The starting design is a nanobody set against TsaE, a tRNA threonylcarbamoyladenosine biosynthesis protein from Mobiluncus, with all three CDRs and a little framework lying on a mostly helical surface. Structures and changes in binding are all computed here, and none is measured.

Target: MTDLETTAALPVLATLETKTAAETRLLGQALAPFLKAGDLLILEGELGAGKTTFTQGLGAGLQVQQRVTSPTFIIARTHPVASGSGLVPLVHVDAYRLQAGDDIESLDLDSALEDSIVVVEWGKGKAEGISPHTLMVEIARPETTLPPGSDFADIPEDTPCVLTFRASAGAWDLSGLPAAWEALVRQA

Starting nanobody: QVQLQESGGGLVQAGGSLRLSCAASGSTGSIFLTGWYRQAPGKQRELLASITFGGITNYADSVKDRFTISRDNAKNTVYLQINSLKPEDTAVYYCNSINFLSRSSLVDYWGQGTQVTVSS

Modelled complex:
């Protein structure tokens, strides 16, 4: 089973190139109208590639009450919305140090998905299958060659990114996402 | 379809204030982004301020200290408070709505405009 699954790529729904951290944040913001409770986003990308910046924009678009910051040492953080608003809260997870199976199951994401959108940074290979409505987001730099001697910790977060959105056929419709993002960028 | 109606324009002396209103009717649930623009004679239409359905605002640098955009969801109305008006603010002010027509496309709707005239 794993060989067939690993050789079959999920369909690409959108590929977008951002030039700055501000553009990446606006892309997260533009995605919010496409989401609902029960949605799971799995973010993958190199350290400092823009995962947290994208999630900050998403939190803003969802109107969460608290600034989104990386939960790296906390592992998971719930970002509530205003009481009685009808808005959907965000659960933000950093799975970098977690293993698939028992570690992920201990977070009880099934319960969170009943009323929240869940974003898992570093979730590839760990969080698949938790929700039938899952969006994979790969965040990469368009120029991955670094100067000799460079460290990933030295890479500025304000670098260009390429974001690739993937999901099972028919599960998502993001064809309007590029236009929504461009509208925000144009007006920023 | 969305229909936009601006109001609140008029003649005002320099240093004065006006509150512009943009009332939306029709399929207002499809609104993604609402903006205020202005166009002076012989000039291009320029964006002044915008507000998303979620309440995130943005302002042109030229007006961010004097103008405030806000929204009343119950009335489907977006406001632009324009303070400390100068003669160079004289223009027709337009409301714009960017809407999802479908998941695959967005469309712009425009109001007819309201005249603001600032005398020196």
């Amino acid at each position: 089973m794993t060989d067939l699954e690993t050789t079959a790529a999920l369909p690409v729904l959108a590929t977008l190139e951002t030039k700055t951290a501000a553009e990446t944040r606006l892309l997260g913001q533009a995605l919010a109208p496409f989401l609902k409770a029960g949605d799971l986003l799995i973010l993958e990308g190199e350290l400092g590639a823009g995962k947290t910046t994208f999630t900050q924009g998403l939190g803003a678009g969802l109107q969460v009450q608290q600034r989104v910051t990386s939960p790296t040492f906390i592992i998971a953080r719930t970002h509530p919305v205003a009481s009685g608003s009808g808005l959907v809260p965000l659960v933000h997870v950093d799975a970098y140090r977690l293993q698939a199976g028992d570690d992920i199951e201990s977070l009880d994401l099934d319960s969170a998905l009943e009323d929240s959108i869940v974003v898992v940074e570093w979730g590839k290979g760990k969080a698949e299958g938790i929700s039938p409505h899952t969006l994979m987001v790969e965040i990469a730099r368009p120029e991955t060659t670094l100067p000799p001697g460079s460290d990933f910790a030295d890479i500025p977060e304000d670098t260009p990114c390429v974001l690739t959105f993937r999901a099972s056929a028919g599960a998502w419709d993001l064809s309007g996402l590029p236009a929504a993002w461009e509208a925000l960028v144009r007006q920023a | 379809q969305v229909q936009l109606q601006e109001s609140g324009g008029g003649l005002v002396q320099a240093g004065g204030s006006l509150r512009l209103s943009c009332a939306a009717s029709g399929s207002t649930g499809s609104i993604f982004l609402t903006g205020w623009y202005r166009q002076a004679p012989g000039k291009q239409r320029e964006l002044l301020a915008s507000i998303t359905f979620g309440g995130i605002t943005n302002y042109a640098d030229s007006v961010k200290d004097r103008f405030t955009i806000s929204r009343d969801n119950a009335k489907n109305t977006v406001y632009l408070q324009i303070n400390s008006l100068k003669p160079e603010d004289t223009a027709v002010y337009y409301c714009n709505s960017i809407n999802f027509l479908s998941r695959s496309s967005l469309v712009d709707y425009w109001g007819q405009g309201t005249q603001v005239t600032v005398s020196s």

Numbering runs sequentially along each chain, without an antibody scheme. In CDR1, F32 rests on target P33, A180 and L184, and L33 on target A183, L184 and Q187. In CDR2, I56 lies against target Q29 and A60, while S50 and N58 hydrogen-bond to target Q187, which framework L47 also touches. CDR3 contributes F100, R103 and L106, spread from target P33 and F34 to A179 and A180.

The thing to know about the first mutant, F53S/I56V/N99I/V107T, is that it leaves predicted binding about the same. Valine 56 keeps isoleucine's contacts with target Q29 and A60, position 53 only grazes target Q63 either way, and CDR3 positions 99 and 107 make no lasting contact. The start remains the running best.

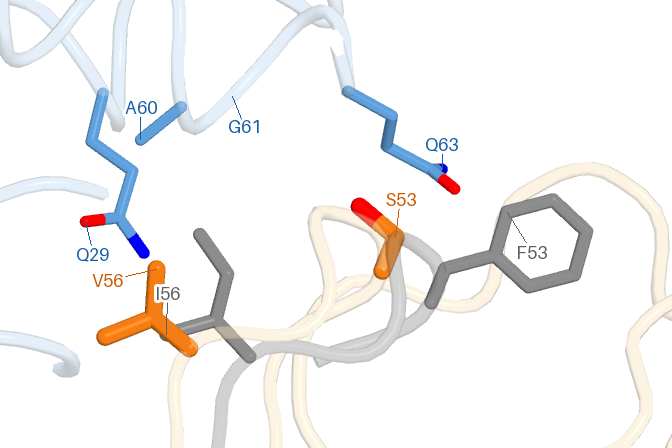
I56V and F53S near target Q29, A60, G61 and Q63, with old side chains gray, new ones orange and target residues blue. The close-ups each come from a single predicted structure, whose polar contacts are dashed; the text goes by what most predictions agree on, which may be fewer bonds.

The F100D mutant is predicted to bind much less strongly. The CDR3 phenylalanine covers target P33 and F34, whereas with aspartate the nanobody cannot be placed reliably. A small, charged group is presumably a poor partner for those nonpolar rings.

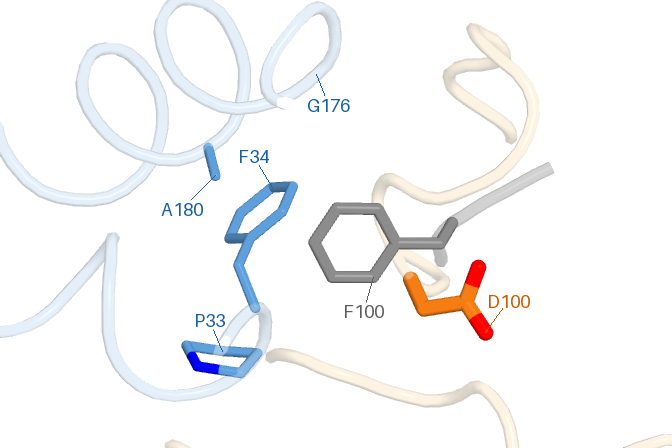
F100D, overlaid on the earlier pose, with target P33, F34, G176 and A180.

For N58H/R103T, the predicted effect is unfavorable. N58 bonds to the backbone of target Q187 and touches A188; R103 lies against target F34 and D173 and makes a backbone-to-backbone hydrogen bond with G176. The mutant's pose is uncertain, and either edit could be responsible.

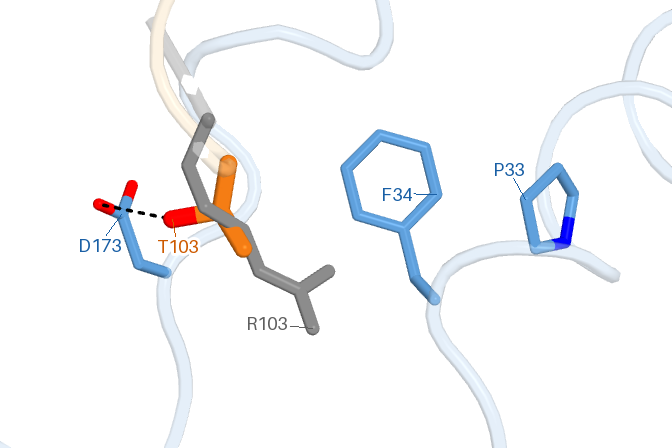
R103T with target P33, F34 and D173.

What matters about F32S is that it sharply weakens the modelled interaction. The CDR1 ring bridges two target helices, from P33 to A180 and L184. Serine gives no dependable pose, likely because it leaves that hydrophobic space unfilled.

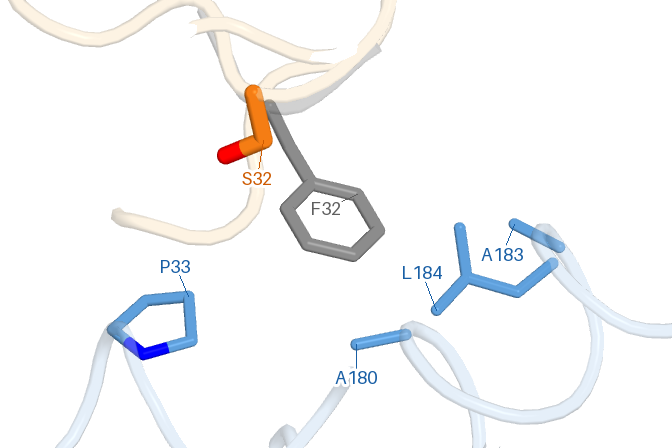
F32S, overlaid on the earlier pose, with target P33, A180, A183 and L184.

The L33M/I56V mutant is expected to bind far less strongly. The original side chains meet target A183, L184 and Q187 from position 33, and Q29 and A60 from position 56; the new ones cannot be located with confidence. Since I56V was tolerated in other company, I suspect the flexible methionine, though this pair cannot prove it.

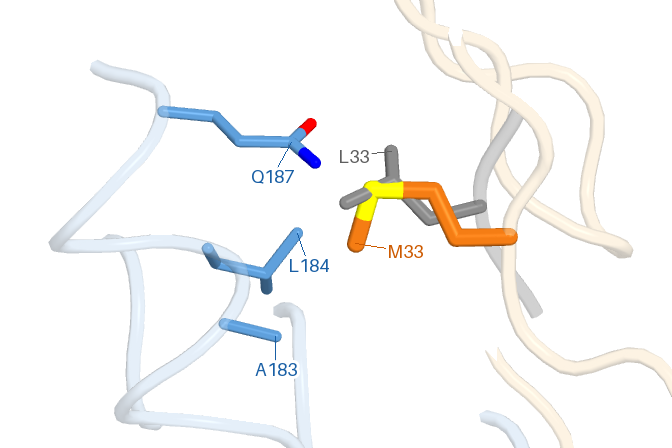
L33M with target A183, L184 and Q187.

L33K comes out as strongly unfavorable in the prediction. Leucine's fit against target A183, L184 and Q187 gives way to an unresolved pose. Lysine brings charge, and like methionine it lacks the branched shape that this spot seems to prefer.

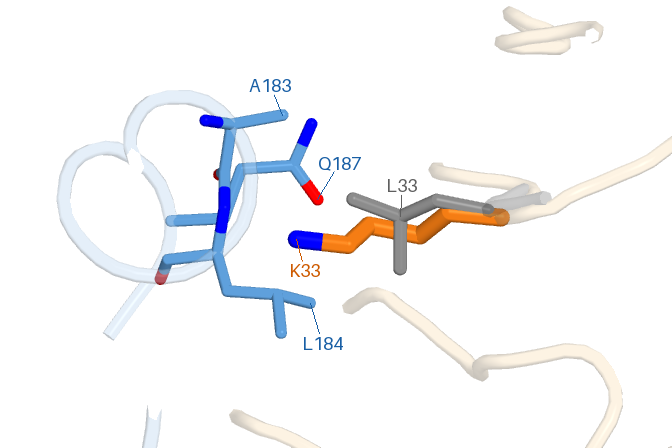
L33K, overlaid on the earlier pose, with target A183, L184 and Q187.

The point about S104L is that it greatly weakens predicted binding. The CDR3 serine only brushes target S175 and G176, yet leucine leaves the complex without a clear arrangement. So light a contact does not explain the loss; there may be little room beside the target backbone.

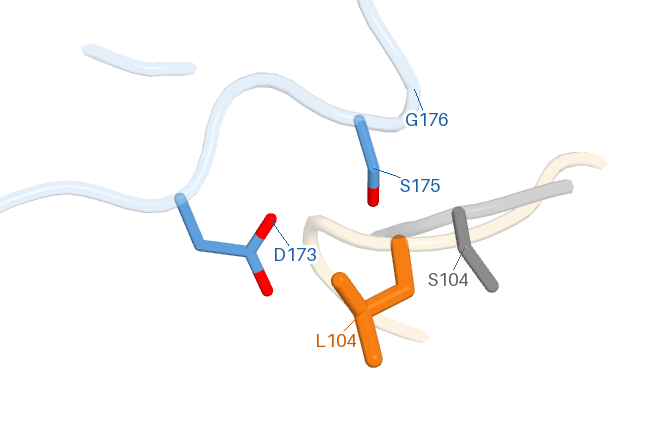
S104L with target D173, S175 and G176.

The S50A/N96Q mutant is predicted to bind less strongly, and its placement is doubtful. Alanine lacks the hydroxyl with which S50 bonds to target Q187. N96, at the base of CDR3, has no steady contact here, but lengthening it could also contribute.

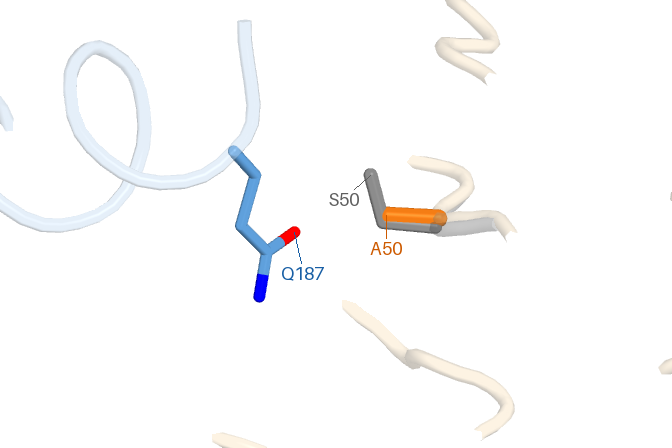
S50A with target Q187.

For I56R, the computed verdict is very unfavorable. Isoleucine sits against target Q29 and A60, while arginine yields no trustworthy pose. With valine apparently acceptable, this CDR2 position seems to suit a compact, nonpolar side chain better than a long, charged one.

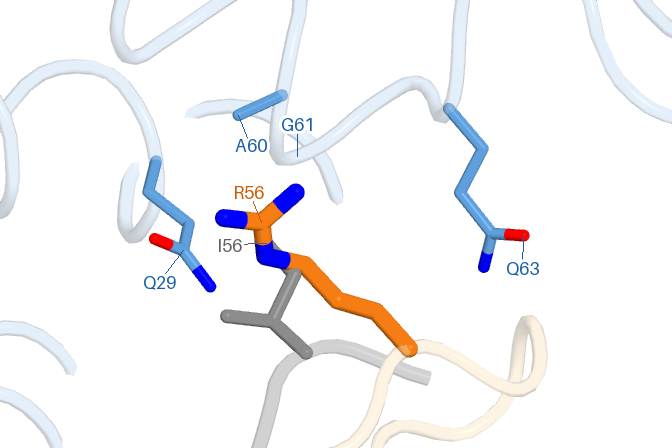
I56R with target Q29, A60, G61 and Q63.

The thing to know about S104N is that it markedly weakens the modelled interaction. Serine's glancing contact with target S175 and G176 again gives way to an uncertain pose. Polar asparagine fares like greasy leucine, which suggests that size or loop geometry matters more than polarity.

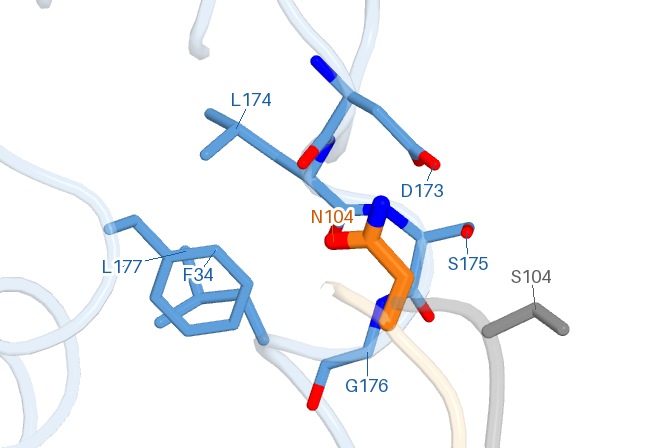
S104N, overlaid on the earlier pose, with target F34 and D173 through L177.

The G54K/S104I mutant is expected to bind much less strongly. G54 in CDR2 only skims target Q63, as S104 skims target S175 and G176, and with both enlarged no convincing complex emerges. That fits a shortage of space at 104, although the lysine may share the blame.

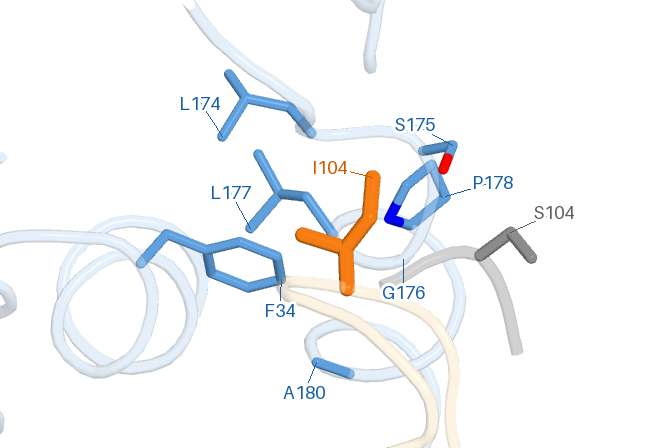
S104I, overlaid on the earlier pose, with target F34, L174 through P178, and A180.

I98F is predicted to be favorable. The CDR3 isoleucine hardly reaches target A183 and Q187, whereas phenylalanine settles onto A183, and binder F32 picks up target A30. Binder S50 and N58 lose their hydrogen bonds to target Q187, so the better packing apparently outweighs them. This mutant becomes the running best.

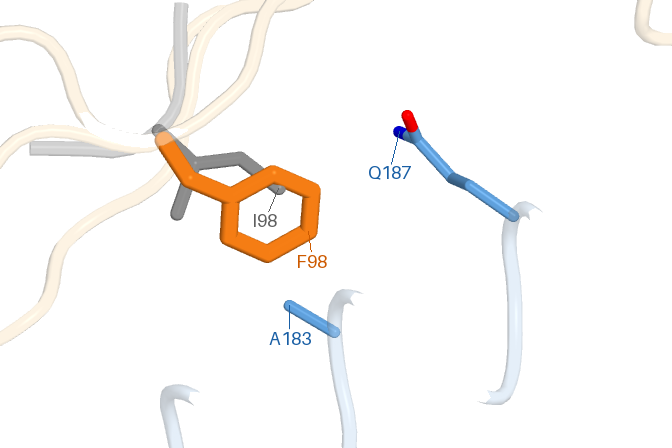
I98F with target A183 and Q187.

What matters about R103P/D108E, added to I98F, is that it strengthens the predicted interaction. Proline gives up target F34 but keeps D173 and the backbone bond to G176. Glutamate, one carbon longer than the unengaged aspartate, forms a salt bridge with target R186, and binder S50 now bonds to the backbone of target Q187. The salt bridge is a plausible cause, though the edits are not separated. Both carry forward.

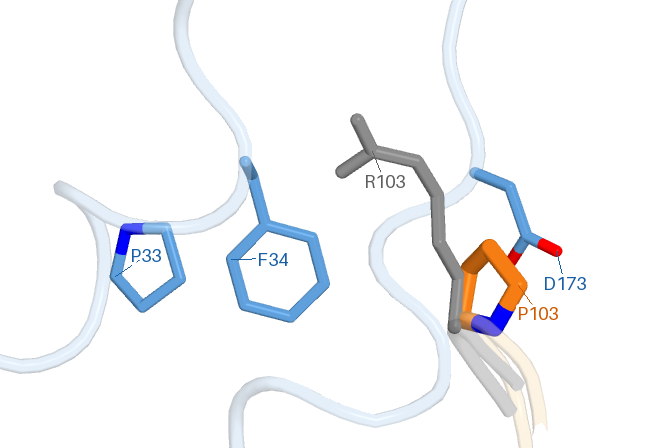
R103P with target P33, F34 and D173.

The L106F mutant is predicted to bind far less strongly than this running best. Leucine in CDR3 lies on target A179 and A180; with phenylalanine the pose is no longer defined. The ring may be too bulky where the loop already sits close to the helix.

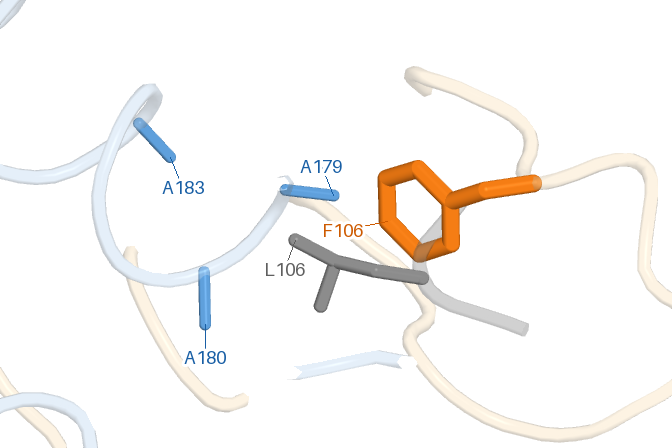
L106F, overlaid on the earlier pose, with target A179, A180 and A183.

For T34N/N99I/L101Y/P103L, the modelled effect is favorable. Binder position 34 in CDR1 goes from grazing target Q187 to making a backbone hydrogen bond with it, and framework Y37 now leans on that glutamine too. Leucine 103 trades target D173 for F34, a natural hydrophobic partner, and retains the backbone bond to G176. Positions 99 and 101 stay out of steady contact. No single edit can take the credit, and all four enter the running best.

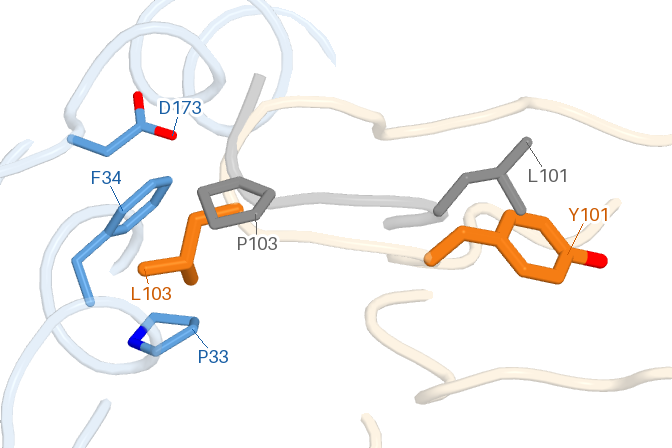
P103L and L101Y with target P33, F34 and D173.

The point about L103N/L106N is that it severely weakens computed binding. The leucines cover target F34 and A179 and A180, respectively, and with asparagines the nanobody finds no reliable seat. The amides are similar in size but presumably costly to bury against these nonpolar residues.

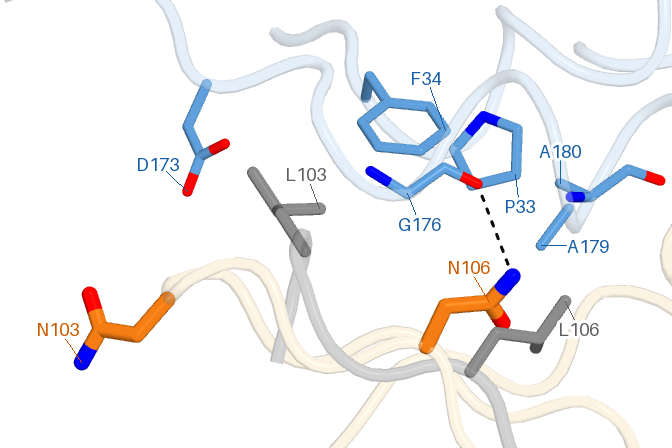
L106N and L103N with target P33, F34, D173, G176, A179 and A180.

The G54S/F98V mutant is expected to bind less strongly. Serine 54 goes beyond glycine's faint contact, bonding to target Q29 and touching G61 and Q63. Binder T52 gains target Q29 and L184, and binder F32 gains A30. But valine scarcely reaches target A183, where phenylalanine covers both A183 and R186, and binder N34 and Y37 lose contacts with target Q187. The gains around CDR2 seem not to repay these losses along the C-terminal helix.

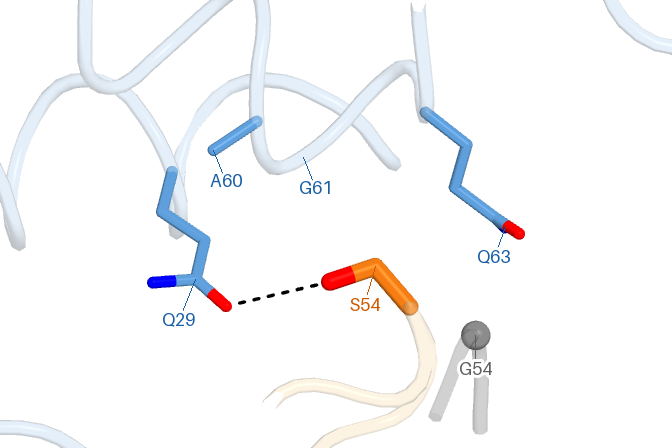
G54S with target Q29, A60, G61 and Q63.

F32I/G54L/N58T/F100W is strongly unfavorable in the prediction. It replaces both rings that meet target P33, enlarges the glycine near target Q63 and alters the contact with target A188. No credible pose results, and the damage cannot be assigned among the edits.

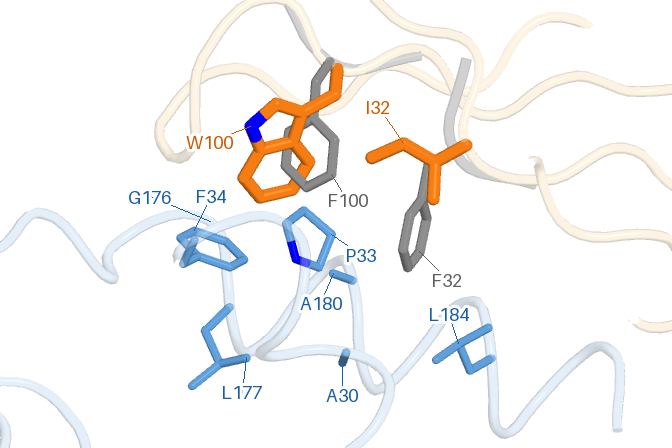
F100W and F32I, overlaid on the earlier pose, with target A30, P33, F34, G176, L177, A180 and L184.

The best design overall is therefore T34N/I98F/N99I/L101Y/R103L/D108E relative to the start. It is predicted to bind far better, with a confidently modelled interface in which binder Y37 and N96 also hydrogen-bond to target Q187.

Final nanobody: QVQLQESGGGLVQAGGSLRLSCAASGSTGSIFLNGWYRQAPGKQRELLASITFGGITNYADSVKDRFTISRDNAKNTVYLQINSLKPEDTAVYYCNSFIFYSLSSLVEYWGQGTQVTVSS

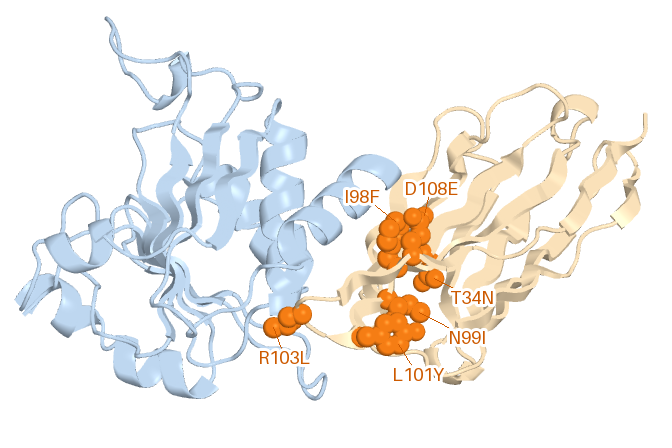
The final complex, with the target pale blue, the binder pale orange and side chains that differ from the start as orange spheres.

For this target, the predictions favor well-fitted hydrophobic cover of P33, F34 and the alanine-rich C-terminal helix. On the binder, that means phenylalanine at 32, 98 and 100, leucine at 33 and 106, and a compact aliphatic residue at 56. Leucine also suits 103, although the backbone bond to target G176 survives with arginine or proline. At the helix end, the favored design offers E108 to target R186 and surrounds target Q187 with hydrogen-bonding partners at 34, 37, 50 and 96.

The predictions argue against charged or small polar residues on the hydrophobic patch, a ring at binder 106, and enlarging binder S104, however slight its contact looks.